# Substitutions in a minibinder against an adenine-specific DNA-methyltransferase

Target sequence: MKIFISGSKSISKLPELAKIFIDQFIENNDEILIGDCYGVDAVVQKHLESKSFSNITVYCSGVNPRNNFTSSAKIHSCAEAAKGLTGRAFHYVKDVQMAKDCDQALMIWDGKSKGTAENLKRIKEMGKPFVLIRG

Starting binder: DKLEEALIQILKTLERAFLLSGAKSAKEFKKQLQREGFVLEGFPKTEKQKKKIEKEQEKTFKKAEKKLKKLQ

Predicted starting complex, target first:
Amino acid sequence: MKIFISGSKSISKLPELAKIFIDQFIENNDEILIGDCYGVDAVVQKHLESKSFSNITVYCSGVNPRNNFTSSAKIHSCAEAAKGLTGRAFHYVKDVQMAKDCDQALMIWDGKSKGTAENLKRIKEMGKPFVLIRG
Amino acid sequence: DKLEEALIQILKTLERAFLLSGAKSAKEFKKQLQREGFVLEGFPKTEKQKKKIEKEQEKTFKKAEKKLKKLQ
Repeated sequence: MKIFISGSKSISKLPELAKIFIDQFIENNDEILIGDCYGVDAVVQKHLESKSFSNITVYCSGVNPRNNFTSSAKIHSCAEAAKGLTGRAFHYVKDVQMAKDCDQALMIWDGKSKGTAENLKRIKEMGKPFVLIRG
Repeated sequence: DKLEEALIQILKTLERAFLLSGAKSAKEFKKQLQREGFVLEGFPKTEKQKKKIEKEQEKTFKKAEKKLKKLQ
């Protein structure tokens, strides 16, 4: 399956329950769809790299990802779709694409961040299953 | 279908999480999930489907609880 993992920029350490889910995705060889920001995006990428897991696609709204801590991830650039956009609208392009591409989502949320709240809204509107864990 | 496959995978993962958690019972594990803000959504389209998922979740916790007792 394709798993969209998203979460708050404020989270620098994966909760244990989140690690158990991610390690199950690794065991299943699921494709991980992950953004290019710091916080959860970075921590998840680092965890996947530490396990030598390579079935990863890093999404970015620009031509190149802002951050990539993997040695072998595929890069999915949404730059053409994001052309002419600025601010939040620009950065949301990759999030919309990940939500469209996924079969399931894992959200790791501090309960406050707007980016993760918007991703939850997108997944709910698309009728896709998700797991939410408070970080 | 993909929704059922996702449910099976999530339930398998929850069983593993229970066995690794140090919880001694299903009730204790469910309290840990609540403290971690765990939410599972996007599956039930109807009240009947919601009850089915809750029943499968309870079966999963009871299965893990039984395995834990065998190890003691």

The target was an adenine-specific DNA-methyltransferase from Fibrobacteraceae, possibly a single domain of it. The site combined a hydrophobic helical face (L17, I20, F21) with a neighbouring strand (F130 to R134), bordered by M1, Q24, D103, Q104 and P129. The 72-residue binder laid its first helix across this surface, with I10, T13 and L14 around target F21. Its F38 reached the same patch from a loop, while its V39 and E41 paired through their backbones with target L132 and F130. All structures here were modelled, and every effect on binding came from a calculation rather than an experiment.

1. The A17->L variant was predicted to be detrimental to binding. In the binder's first helix, alanine had rested against target I20. Leucine kept that contact and also reached target L17, but binder L20 came away from target I20, and binder F43 from target P129. The larger side chain probably gained its contact at the expense of the surrounding fit.

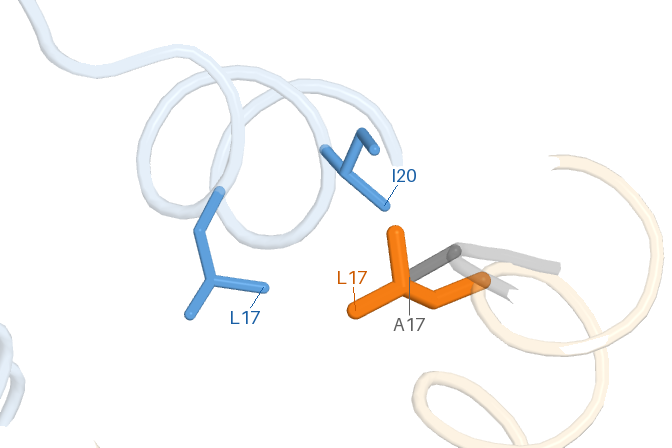
Binder A17->L beside target L17 and I20, with the old side chain gray, the new one orange and target residues blue. In every panel, a dashed line is a polar contact in that particular model; the text counts only contacts that most of the models share.

2. If I10->T/L20->D was made, binding was likely to be poorer than for the starting design. Binder I10 had lain against target F21, Q104 and V131; threonine kept F21 and hydrogen-bonded to Q104, but lost V131. Further along the helix, aspartate gave up the leucine's contact with target I20. Both substitutions removed hydrophobic packing, so either could have been responsible.

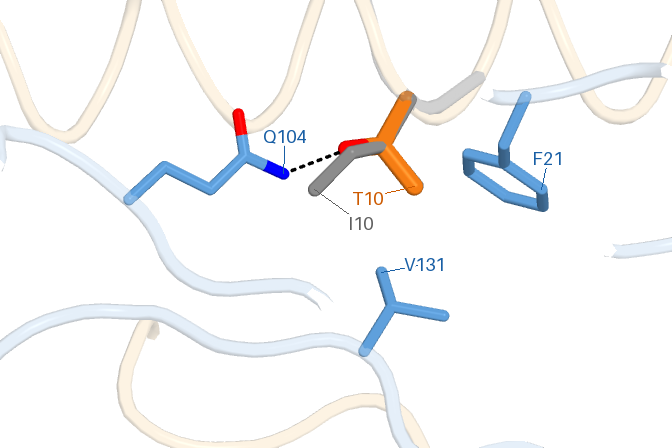
Binder I10->T with target F21, Q104 and V131.

3. With E36->A introduced, predicted affinity rose, and this candidate became the running best. The residue, in the binder's second helix, made a backbone hydrogen bond to target R134 both before and after. The contacts therefore did not explain the gain, although alanine's preference for helices or the removal of a charge may have helped.

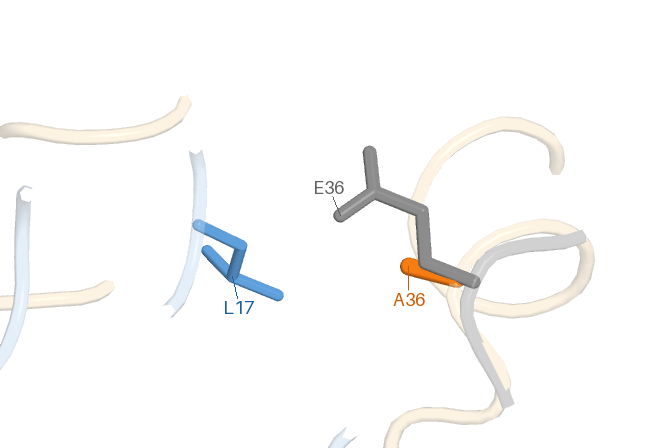
Binder E36->A with target L17.

4. The computed verdict on K52->R was favorable, and it joined E36->A in the running best. Neither lysine nor arginine at this position in the third helix kept a contact with the target. The charge was unchanged, and any benefit was presumably indirect.

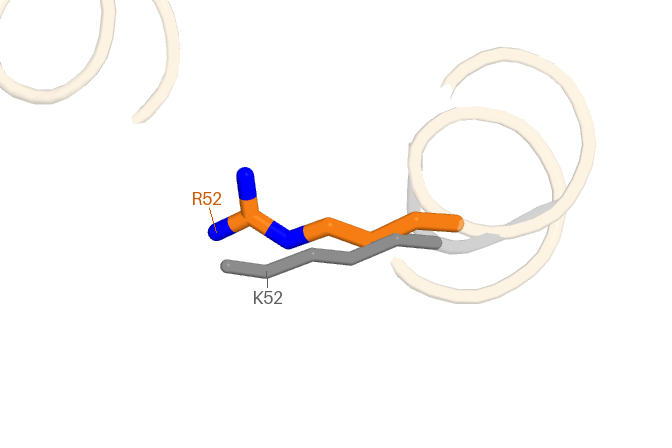
Binder K52->R, with no target residue near enough to draw.

5. Making I10->V/V39->Q was expected to weaken binding. Valine, one carbon shorter than isoleucine, still met target F21 and V131 but no longer reached Q104. On the binder's strand, glutamine preserved both the backbone hydrogen bond and the packing with target L132. The visible loss was thus at position 10, though this pair alone could not assign the blame.

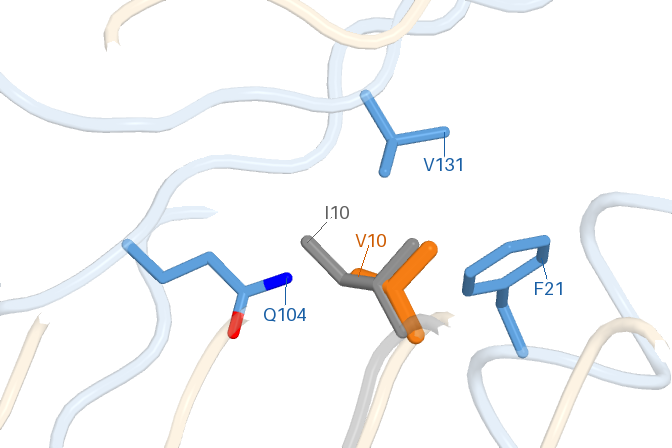
Binder I10->V beside target F21, Q104 and V131.

6. With K70->A in place, modelled affinity held steady, and the substitution was not kept. This position lay near the end of the binder's third helix, and neither side chain engaged the target, consistent with the lysine contributing little to binding.

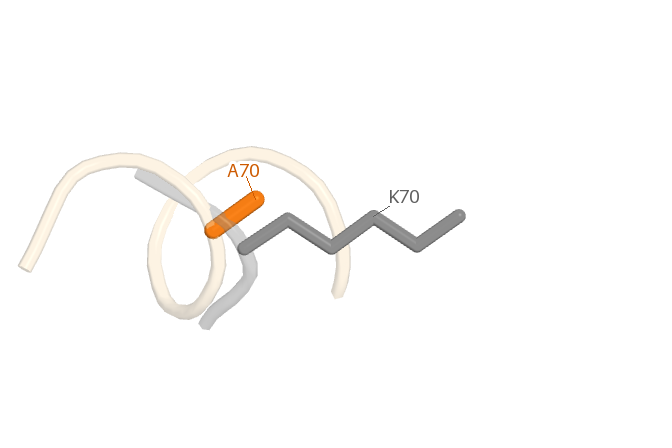
Binder K70->A, with no target residue close enough to show.

7. The T13->W/V39->I candidate was predicted to bind less well than the running best. Binder T13 had sat against target I20, F21 and Q24. Tryptophan left I20 and extended to target I3, F25, Q104 and V131, and binder R16 settled against Q24. However, binder I10 and L14 both lost target F21, and binder A17 lost I20. Isoleucine at 39 behaved like valine toward target L132, so I suspected that the bulky indole had displaced its neighbours.

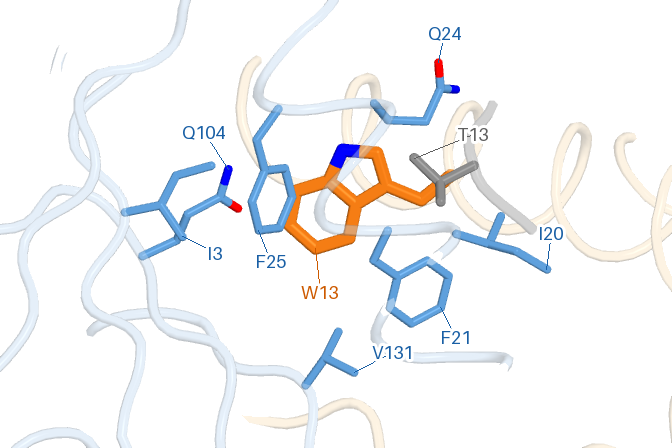
Binder T13->W among target I3, I20, F21, Q24, F25, Q104 and V131.

8. If I10->Y was made, binding was likely to be far poorer. Tyrosine retained the isoleucine's contacts with target F21, Q104 and V131, adding F25 and a hydrogen bond to Q104, while binder Q9 lost target M1. That loss hardly accounted for so large a penalty. Possibly the rigid ring strained a space better matched to an aliphatic side chain.

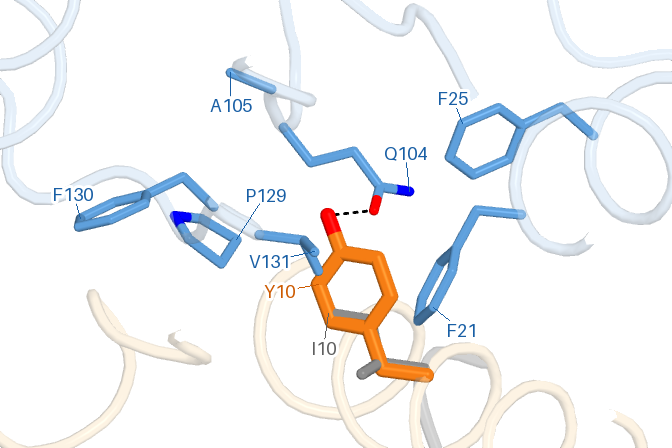
Binder I10->Y with surrounding target residues, including F21, F25, Q104 and V131.

9. With L3->E/E5->R introduced, predicted affinity fell sharply. Near the start of the first helix, binder L3 had packed against target P129, and binder E5 against target M1. The new glutamate only grazed G127 and P129, and the arginine scarcely reached M1. Replacing a hydrophobic contact with a carboxylate was a plausible cost, but the two substitutions were not separated here.

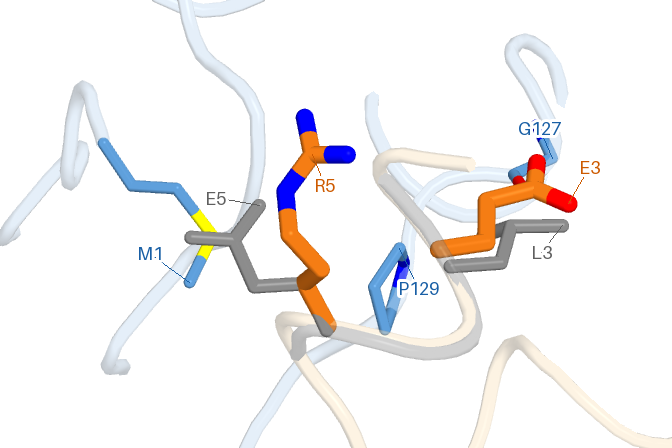
Binder L3->E/E5->R near target M1, G127 and P129.

10. The calculation found L3->N/E41->D inconsequential, and the running best stood. Asparagine stayed against target P129 and hydrogen-bonded to the backbone of G127. Aspartate kept the strand pairing and packing with target F130 and added a salt bridge to K124. Binder G42 also gained a backbone hydrogen bond to target K128, while binder Q9 lost M1. The new polar bonds may have done little more than repay the cost of shedding water.

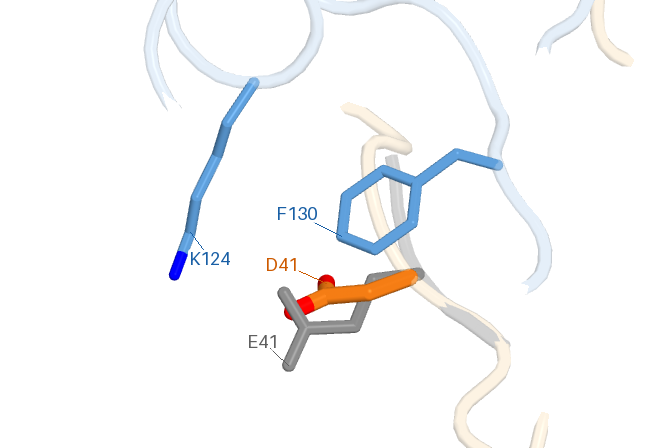
Binder E41->D with target K124 and F130.

11. Making L3->I/E41->D was likely to leave binding comparable, and neither substitution was carried forward. Isoleucine met target P129 as leucine had, and aspartate held on to target F130, this time without the salt bridge. The backbone bond between binder G42 and target K128 appeared again, still with no net advantage.

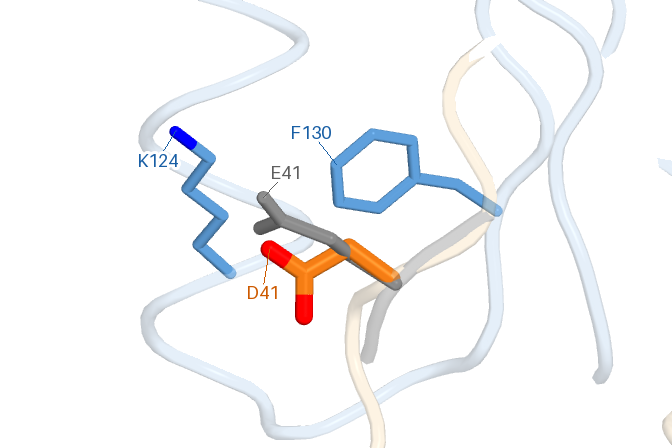
Binder E41->D beside target K124 and F130.

12. Once L14->A was introduced, computed affinity dropped steeply. Leucine had pressed against target F21 from the first helix. The alanine variant could not be placed on the target with confidence, so its contacts could not be interpreted. A methyl group probably could not replace the leucine's packing against the ring, or any support it gave the binder's own fold.

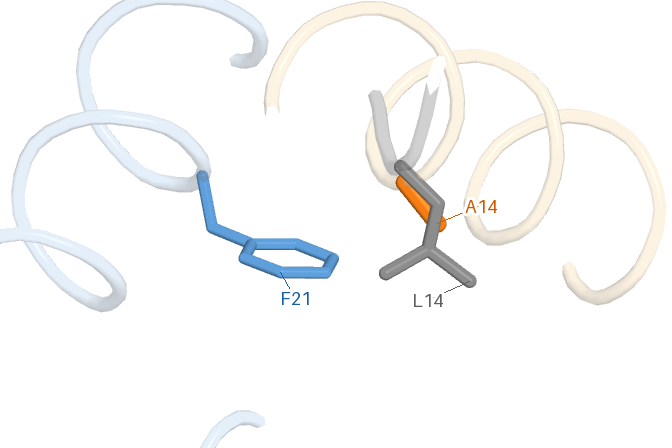
Binder L14->A with target F21.

13. The F38->R variant was predicted to be strongly detrimental. From its loop, phenylalanine had bridged target L17, F21 and V131. Arginine abandoned these and took over the packing and backbone bond with target L132 from binder V39, which shifted to target V131. Binder L33 also lost target L17. A charged side chain apparently could not occupy the hydrophobic patch, and the strand pairing rearranged.

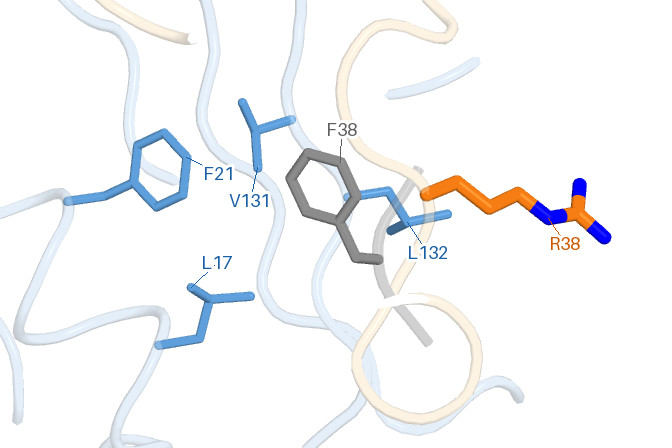
Binder F38->R among target L17, F21, V131 and L132.

14. If I10->W was made, much weaker binding was expected. Tryptophan kept target V131, hydrogen-bonded to Q104 and reached P129 and F130, but it left F21. Binder Q9 moved from target M1 to F25 and Q104. Together with the tyrosine result, this suggested that large aromatics fitted position 10 badly, even when they found a hydrogen bond.

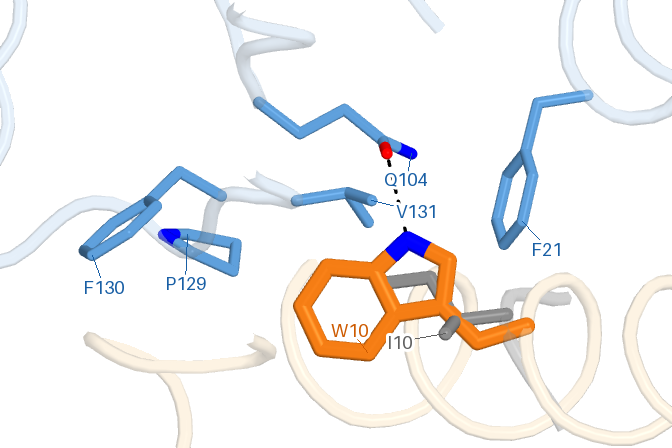
Binder I10->W with target F21, Q104, P129, F130 and V131.

15. With T13->W introduced alone, predicted affinity fell. The indole again traded target I20 for I3, F25, Q104 and V131, and binder Q9 gained a hydrogen bond to Q104. As in candidate 7, binder I10 and L14 lost target F21, and binder A17 lost I20. Tryptophan was therefore sufficient for the penalty, probably because its own contacts were worth less than those it disrupted.

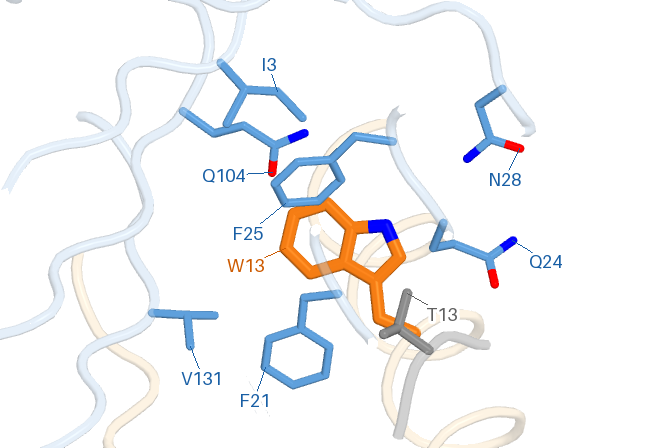
Binder T13->W beside target I3, F21, Q24, F25, N28, Q104 and V131.

16. The L40->M/Q57->V candidate was computed to be beneficial and became the running best. Methionine on the binder's strand only brushed target F130 and V131, as leucine had, and position 57 in the third helix made no lasting target contact in either form. The contacts offered no explanation. Packing within the binder may have improved, but neither substitution could be credited alone.

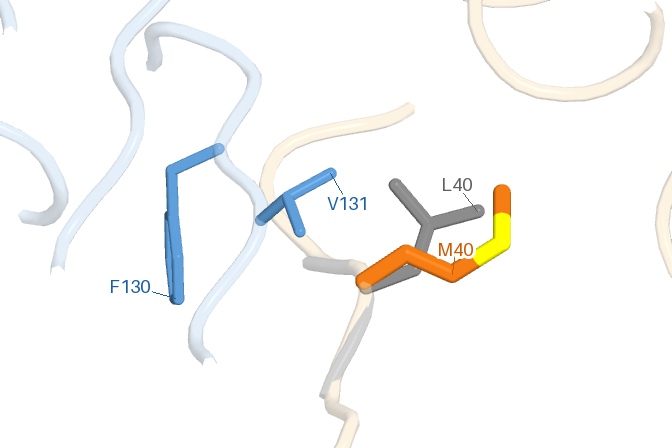
Binder L40->M near target F130 and V131.

17. If E5->R was made by itself, binding was likely to be comparable, so glutamate stayed. By this stage binder E5 made only glancing contact with target M1, and arginine did the same. This pointed toward L3->E, or the combination, as the trouble in candidate 9, although the running best had changed in between.

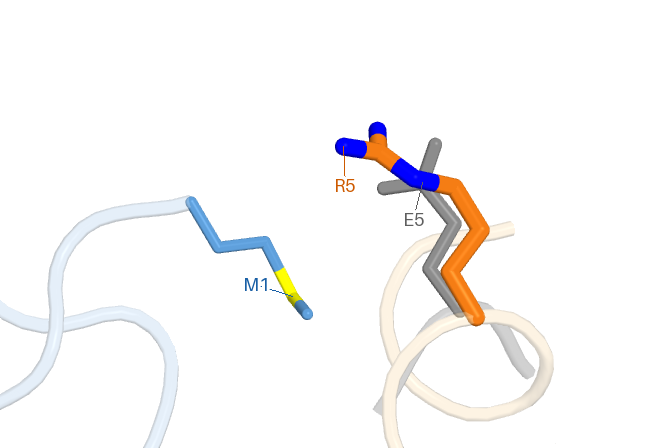
Binder E5->R with target M1.

18. With A6->L/V39->Q in place, modelled affinity declined. In the first helix, binder A6 had fitted against target M1 and P129. Leucine kept M1 but exchanged P129 for D103 and Q104, while binder K2 gained contact with M1 and binder Q9 lost it. Glutamine at 39 again preserved the interactions with target L132, making crowding at position 6 the likelier cause.

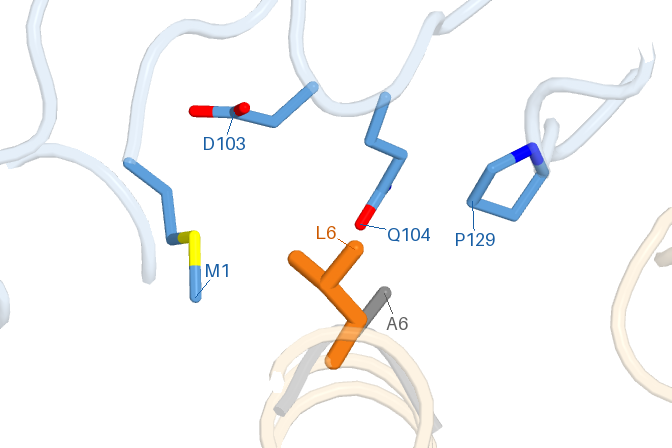
Binder A6->L among target M1, D103, Q104 and P129.

19. The prediction for Q9->S/V39->Q was neutral, and the running best was unchanged. Serine gave up the contact of binder Q9 with target M1 for a hydrogen bond to target N28, while position 39 remained paired with target L132. Unless the two effects cancelled, V39->Q was tolerated, which strengthened the case against I10->V and A6->L in candidates 5 and 18.

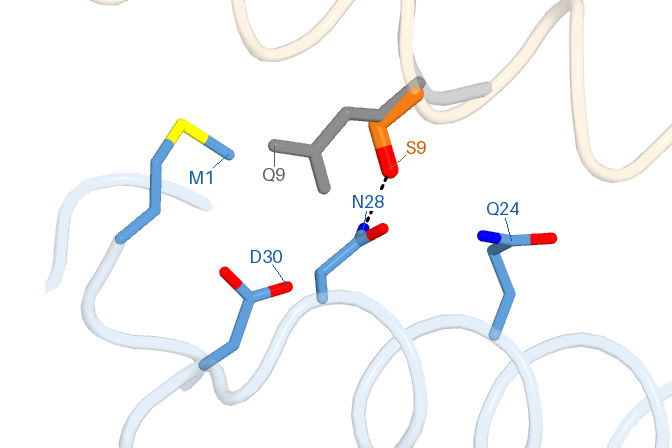
Binder Q9->S with target M1, Q24, N28 and D30.

The best design overall carried E36->A/L40->M/K52->R/Q57->V. It was predicted to bind far better than the starting design, and its interface was modelled with confidence.

Final binder: DKLEEALIQILKTLERAFLLSGAKSAKEFKKQLQRAGFVMEGFPKTEKQKKRIEKEVEKTFKKAEKKLKKLQ

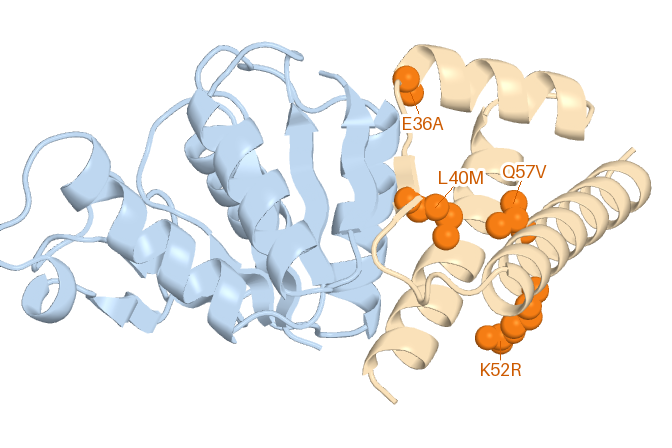
The final complex, with the target pale blue, the binder pale orange and the side chains that differ from the start as orange spheres.

For this target, the predictions favored closely fitted hydrophobic packing around F21, extending to L17, I20 and V131. On the binder, that meant isoleucine at 10, leucine at 14 and phenylalanine at 38, supported by L20 and L33, with small residues at 6, 13 and 17. Binder positions 36, 39 and 41 held target R134, L132 and F130 through backbone hydrogen bonds and appeared more tolerant of side-chain changes. At the rim, binder K2 formed a salt bridge with target D103, and an uncharged residue at 3 seemed preferable against target P129.

The predictions argued against large aromatics at binder positions 10 and 13, extra bulk at 17 and probably 6, shorter side chains at 14 and probably 10, and arginine at 38. Added contacts were no guarantee of improvement. What the calculations favored was keeping the central packing intact while varying residues at the margin of the interface or away from it.